Side chain swaps in a nanobody against CspD

The target is the bacterial cold shock-like protein CspD: MEIGIVKWFNNAKGFGFISAEGVDADIFAHYSVIEMDGYRSLKAGQKVQFEVLHSDKGSHATKIIPIADTQE

The starting nanobody, numbered sequentially rather than by an antibody scheme, is: QVQLQESGGGLVQAGGSLRLSCAASGSLASLYIEGWYRQAPGKEREFVAAILNDLQKFYRDSVKGRFTISRDNAKNTVYLQMNSLKPEDTAVYYCAAFRFTRGKETDYWGQGTQVTVSS

All structures and binding outcomes here are computed predictions, not measurements.

Q: What happens on swapping the binder's aspartate 107 to glutamate, in CDR3?

A: Predicted binding is about the same, so the starting design remains the incumbent, the best so far and the base for the next variant. Either acid forms a salt bridge with target Lys13, and the extra length seems to add nothing.

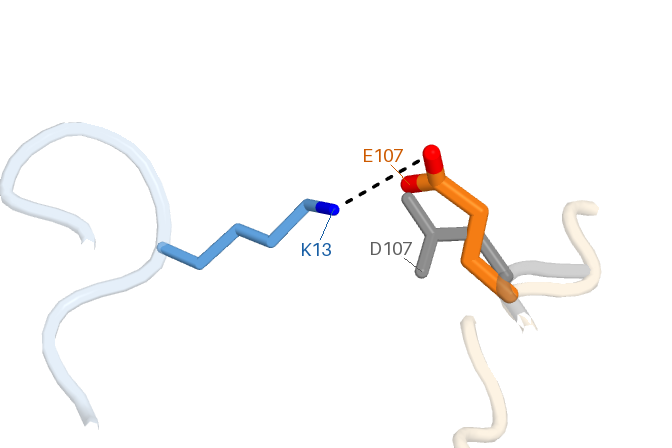
Aspartate 107 to glutamate, with the old side chain in gray, the new one in orange and target Lys13 in blue. Here and below, any dashes link polar atoms that lie close in one sampled model; only those that persist from model to model count as bonds in the text.

Q: What about aspartate 107 to arginine, together with tyrosine 59 to asparagine in CDR2?

A: The pair is predicted to weaken binding greatly and is dropped. The variant cannot be placed reliably, so its contacts are unknown. Tyr59 only grazes target Ser32, which makes a positive charge facing target Lys13 the likelier cause, though the swaps are not tested separately.

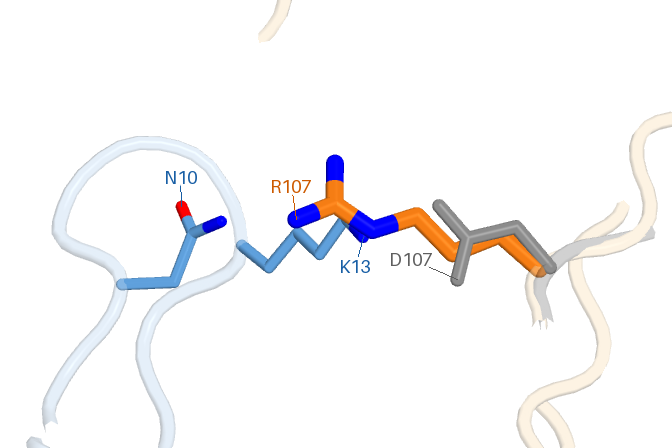
Aspartate 107 to arginine near target Asn10 and Lys13, with the variant laid onto the earlier design's pose.

Q: How does asparagine 53 to threonine, in CDR2, fare?

A: It comes out level in the prediction, and the incumbent stays. Asn53 rests against target Lys57 and makes a backbone hydrogen bond with it, while threonine hardly reaches it. That contact appears dispensable.

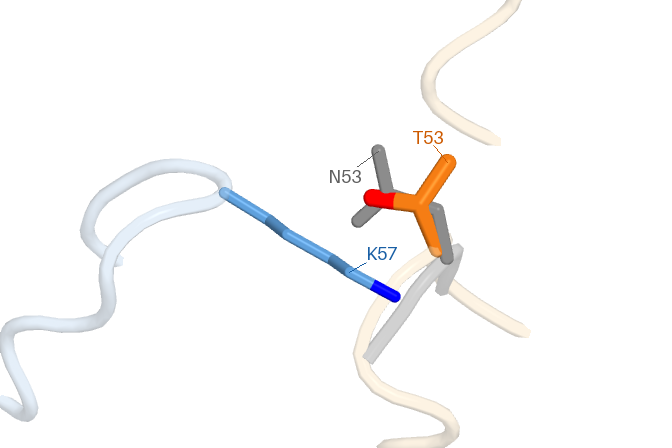
Asparagine 53 to threonine beside target Lys57.

Q: And asparagine 53 to tyrosine, combined with tyrosine 59 to aspartate?

A: Binding is expected to be similar, so neither swap is kept. Tyr53 lies against target Lys57 and Gly58 and hydrogen bonds to the backbone of Gly58 and Ser59. The binder's Tyr32 gains target Phe17, while Asp59 still only brushes Ser32. The added contacts bring no net benefit.

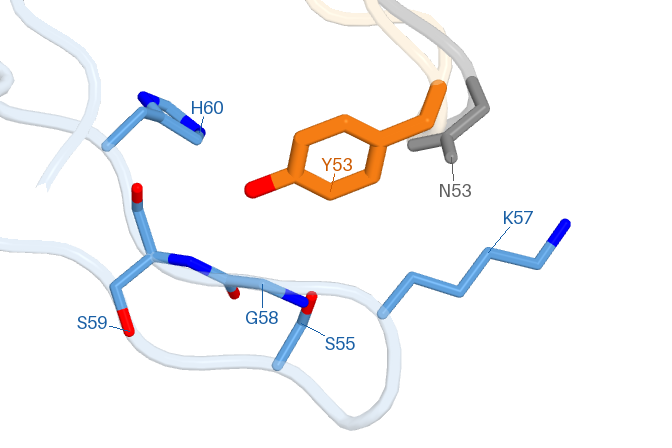
Asparagine 53 to tyrosine among target Ser55, Lys57, Gly58, Ser59 and His60.

Q: What does leucine 52 to threonine do in CDR2?

A: It is predicted to impair binding and is set aside. Leu52 sits against target Phe28 and His60. The variant has no dependable modelled pose, but a shorter, more polar side chain would plausibly cover those rings less well.

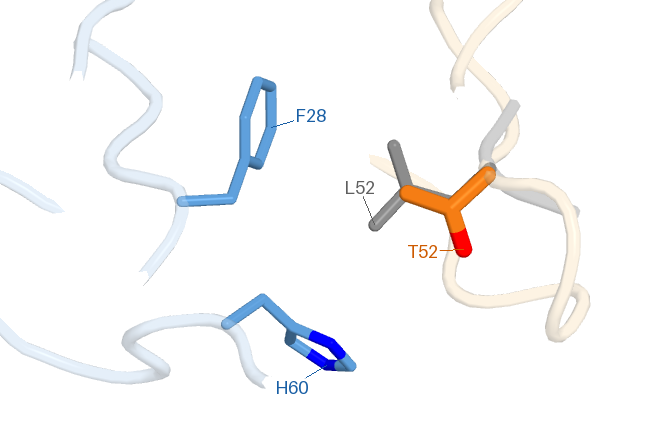
Leucine 52 to threonine with target Phe28 and His60.

Q: What follows from aspartate 54 to asparagine, in the same loop?

A: The swap is computed to be roughly neutral and is not kept. Asp54 skims target Ser55, Lys57 and His60, whereas asparagine hydrogen bonds to Ser55. The negative charge seems unnecessary here.

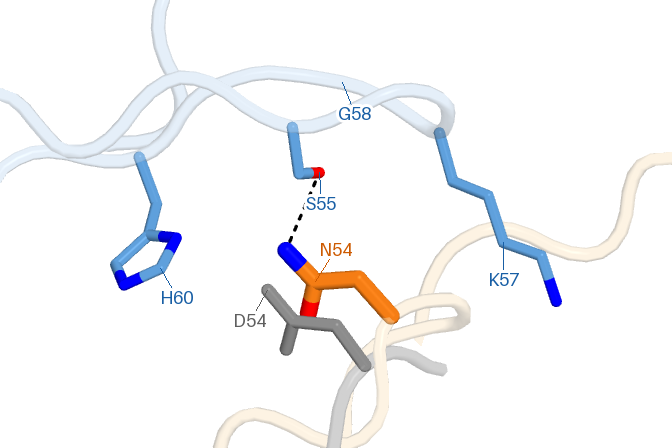
Aspartate 54 to asparagine near target Ser55, Lys57, Gly58 and His60.

Q: How does phenylalanine 58 to tyrosine, also in CDR2, compare?

A: It is predicted to strengthen binding, and this variant becomes the incumbent. Both rings contact target Phe28, His30 and Val33, so the contacts do not explain the gain. The hydroxyl may suit the partly polar surroundings.

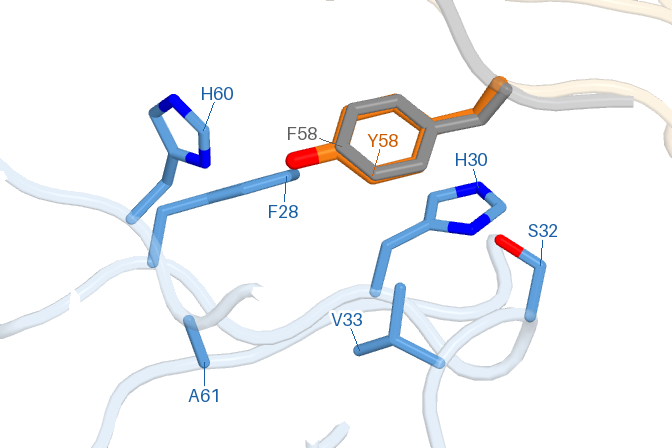
Phenylalanine 58 to tyrosine among target Phe28, His30, Ser32 and Val33.

Q: With Tyr58 in place, what about aspartate 54 to tyrosine?

A: Predicted binding hardly moves, and the incumbent stays. In its structure, Asp54 hydrogen bonds to target Ser55 and His60 and touches Lys57. Tyrosine trades those bonds for one to Lys57. Elsewhere, the binder's Tyr32 and Ile33 gain target Phe17 and Phe15 respectively, while Tyr58 loses Val33.

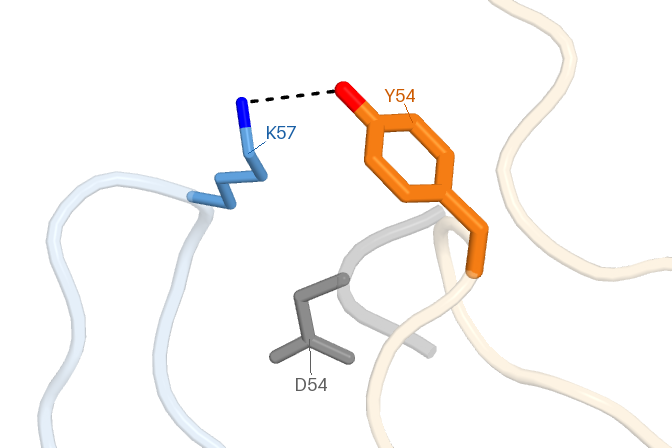
Aspartate 54 to tyrosine beside target Lys57, with the old binder laid onto the new pose.

Q: What is the effect of isoleucine 33 to proline, in CDR1?

A: The variant roughly ties in the prediction, so Ile33 stays. Proline keeps the contact with target Phe28 and adds Phe15, while the binder's Glu105 stops resting on target Lys13. Either nonpolar side chain seems adequate against these rings.

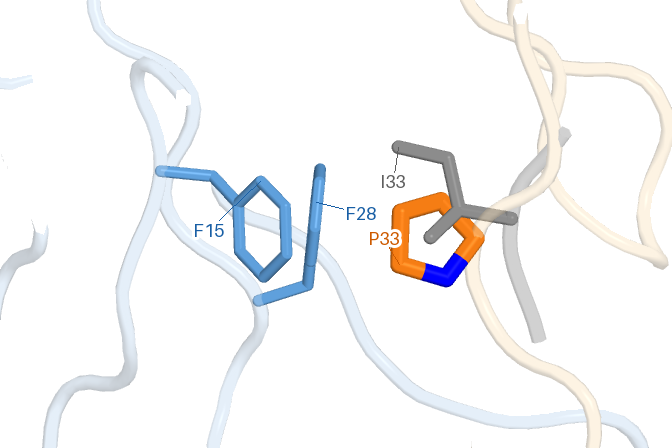
Isoleucine 33 to proline with target Phe15 and Phe28.

Q: What comes of pairing tyrosine 32 to leucine, in CDR1, with phenylalanine 100 to tyrosine, in CDR3?

A: This is expected to be a much stronger binder, and both swaps carry forward. Leu32 gives up a hydrogen bond to the backbone of target Ser59 but reaches Phe17 as well as Phe28. Tyr100 keeps target Trp8 and Phe17, exchanges Phe15 for Asp26, and hydrogen bonds to Trp8 and Asp26.

Around them, the binder's Ile33, Glu105 and Asp107 settle against target Phe15, Trp8 and Lys13 respectively, while Asn53 eases off Lys57 and Tyr58 off Val33. Leucine may fit the aromatic patch better while the hydroxyl engages its polar rim, but neither swap can take sole credit.

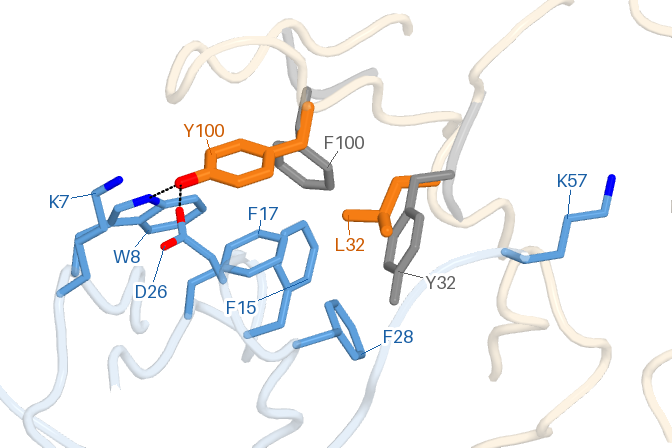
Phenylalanine 100 to tyrosine and tyrosine 32 to leucine, with target Trp8, Phe15, Phe17, Asp26 and Phe28.

Q: In this background, what does returning tyrosine 58 to phenylalanine do?

A: It comes out behind in the prediction, so Tyr58 stays. Either ring lies against target Phe28 and His30. The hydroxyl is again preferred, with no contact to show why.

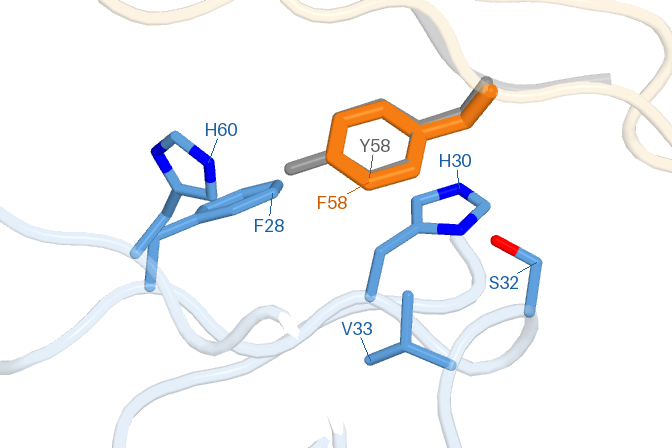
Tyrosine 58 to phenylalanine near target Phe28, His30, Ser32 and Val33.

Q: How about tyrosine 59 to tryptophan plus tyrosine 100 to histidine?

A: The combination is computed to be strongly unfavorable and is discarded. His100 retains target Phe17 and the hydrogen bond to Asp26, but loses Trp8 and its close fit against Asp26. The binder's Leu32, Asp54 and Glu105 also lose contacts, with target Phe28, His60 and Lys13 respectively. Trp59 scarcely meets the target, so the smaller ring at 100 is the main suspect.

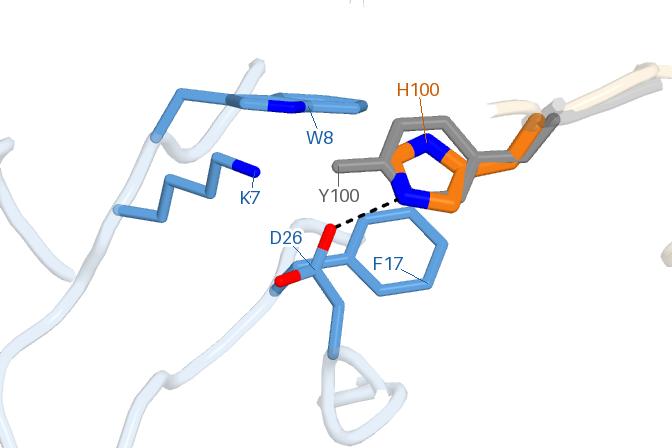
Tyrosine 100 to histidine with target Lys7, Trp8, Phe17 and Asp26.

Q: What happens with glutamate 105 to leucine, in CDR3?

A: The swap is predicted to improve binding and joins the incumbent. Glu105 touches target Trp8 and Lys13 and forms a salt bridge with the lysine. Leucine sacrifices the bridge, keeps both neighbors and adds Phe15. With the binder's Asp107 already pairing with Lys13, covering nonpolar surface is probably worth more than another charge.

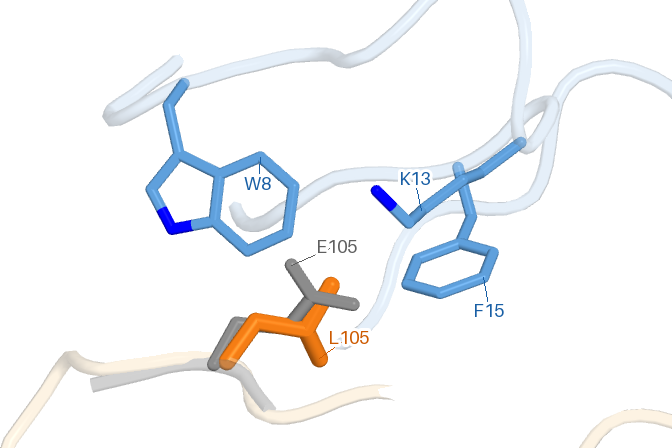
Glutamate 105 to leucine among target Trp8, Lys13 and Phe15.

Q: And phenylalanine 98 to threonine, in the same loop?

A: A far weaker binder is expected, and Phe98 stays. Its ring lies against target Lys13 and Phe15. Threonine still touches Phe15 and hydrogen bonds to Lys13, but the binder's Leu105 loses both residues and Tyr100 draws back from target Asp26. The ring may support its neighbors in a way that a small polar group cannot.

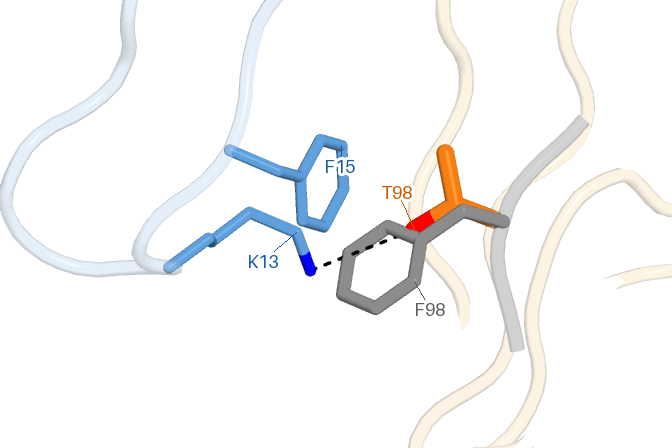
Phenylalanine 98 to threonine beside target Lys13 and Phe15.

Q: How does leucine 32 to phenylalanine fare alongside lysine 104 to arginine, in CDR3?

A: Together they are predicted to weaken binding, so neither is kept. Position 104 has no lasting target contact either way. Phe32 meets target Phe17 and Phe28 as leucine does, but the binder's Ile33 loses Phe15, while Asn53 regains Lys57. A ring at 32 may be too bulky, although this variant does not isolate it.

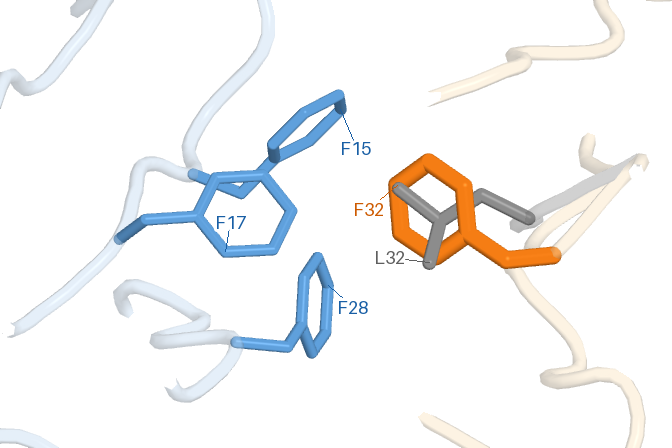
Leucine 32 to phenylalanine with target Phe15, Phe17 and Phe28.

Q: What does tyrosine 58 to asparagine do?

A: It falls far behind in the prediction and is dropped. Asparagine keeps target His30 and hydrogen bonds to Ser32, but target Phe28 loses both this position and the binder's Leu32. Asp54's hydrogen bond to target His60 also goes. New contacts from the binder's Asn53, Leu55 and Gln56 do not compensate, suggesting that a ring against Phe28 matters.

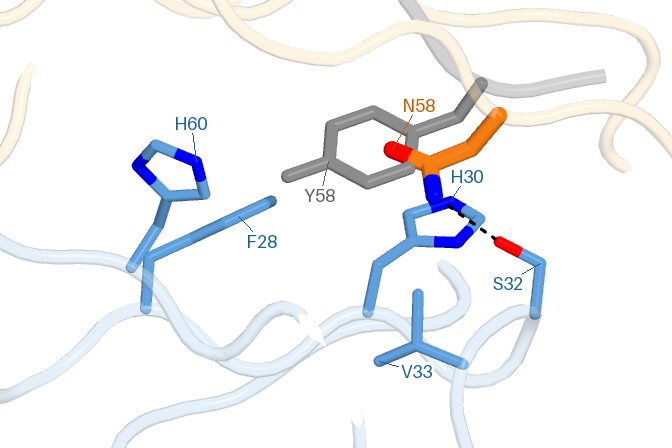
Tyrosine 58 to asparagine among target Phe28, His30, Ser32 and His60.

Q: What about leucine 52 to tryptophan?

A: This is predicted to impair binding severely, and Leu52 stays. Tryptophan keeps target Phe28 and His60 and extends to Gly58 and Ser59. The binder's Asn53 settles on target Lys57, but Asp54 loses its hydrogen bond to His60. With threonine also unfavorable, the site seems sized for a medium nonpolar side chain.

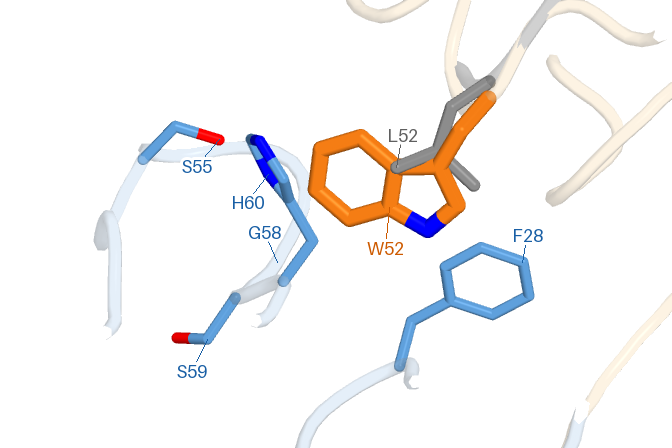
Leucine 52 to tryptophan with target Phe28, Gly58, Ser59 and His60.

Q: With Leu105 now present, how does tyrosine 58 to phenylalanine compare?

A: It is again computed to be unfavorable, and the incumbent holds. Contacts with target Phe28 and His30 are unchanged, leaving the preference for tyrosine consistent but unexplained.

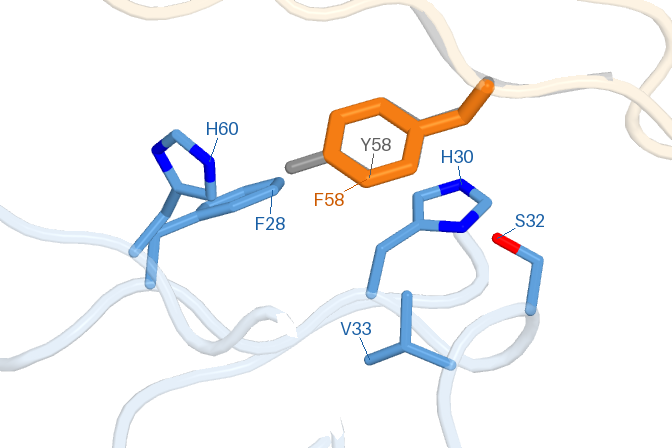
Tyrosine 58 to phenylalanine beside target Phe28, His30, Ser32 and Val33.

Q: What results from asparagine 53 to arginine with tyrosine 100 to phenylalanine?

A: The variant is expected to be a much weaker binder and is not kept. Arg53 loses the hydrogen bond to the backbone of target Lys57. Phe100 still covers target Trp8 and Phe17 but loses Asp26 entirely, while the binder's Tyr58 regains Val33. Since position 53 tolerates other swaps, the missing hydroxyl is a plausible cause, though arginine near Lys57 could also be repelled.

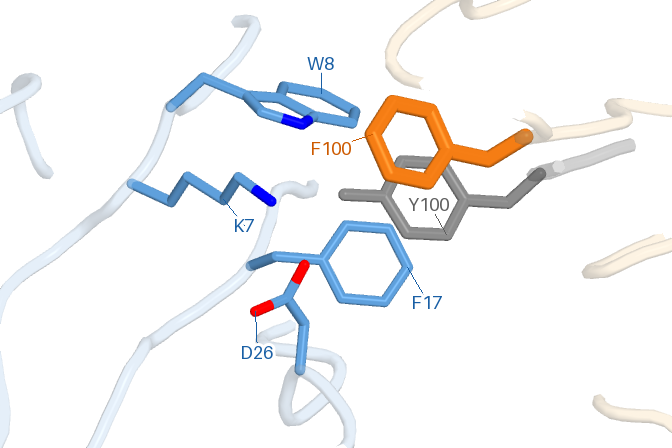
Tyrosine 100 to phenylalanine with target Lys7, Trp8, Phe17 and Asp26.

The best design overall carries tyrosine 32 to leucine, phenylalanine 58 to tyrosine, phenylalanine 100 to tyrosine and glutamate 105 to leucine. It comes out far ahead of the start in the prediction, with a confidently modelled interface.

Its sequence is: QVQLQESGGGLVQAGGSLRLSCAASGSLASLLIEGWYRQAPGKEREFVAAILNDLQKYYRDSVKGRFTISRDNAKNTVYLQMNSLKPEDTAVYYCAAFRYTRGKLTDYWGQGTQVTVSS

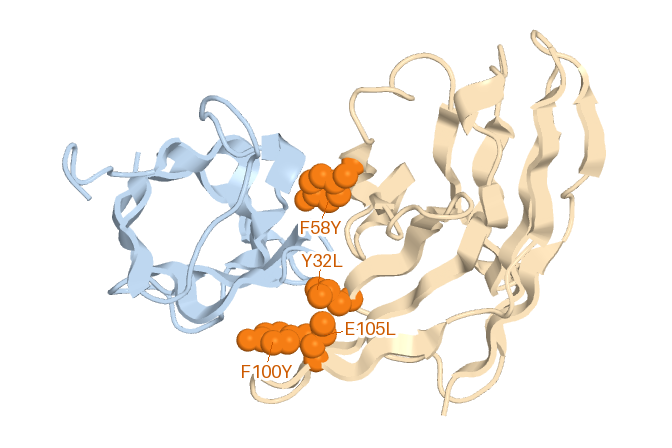
The final complex, with the target in pale blue, the binder in pale orange and the side chains that differ from the start as orange spheres.

Against CspD, the predictions favor well-fitted nonpolar cover for the target's aromatic strand residues Trp8, Phe15, Phe17 and Phe28. On the binder, that means leucine at 52 and 105, phenylalanine at 98 and tyrosine at 58. Leucine at 32 and tyrosine at 100, which hydrogen bonds to target Asp26, are also favored, though only on evidence from paired swaps. An acid at 107 complements target Lys13. In the framework, Tyr37 meets target Lys13, Phe47 meets His30 and Tyr31, and Asp61 pairs with Arg40, but their importance is untested.

Binder positions 33, 53 and 54 allow some variety. The predictions argue against small polar residues at 52, 58 and 98 and tryptophan at 52, and less certainly against arginine at 107, a ring at 32, or histidine or phenylalanine at 100. Extra contacts and hydrogen bonds appear to be a poor trade when they disturb the fit over the target's aromatic patch.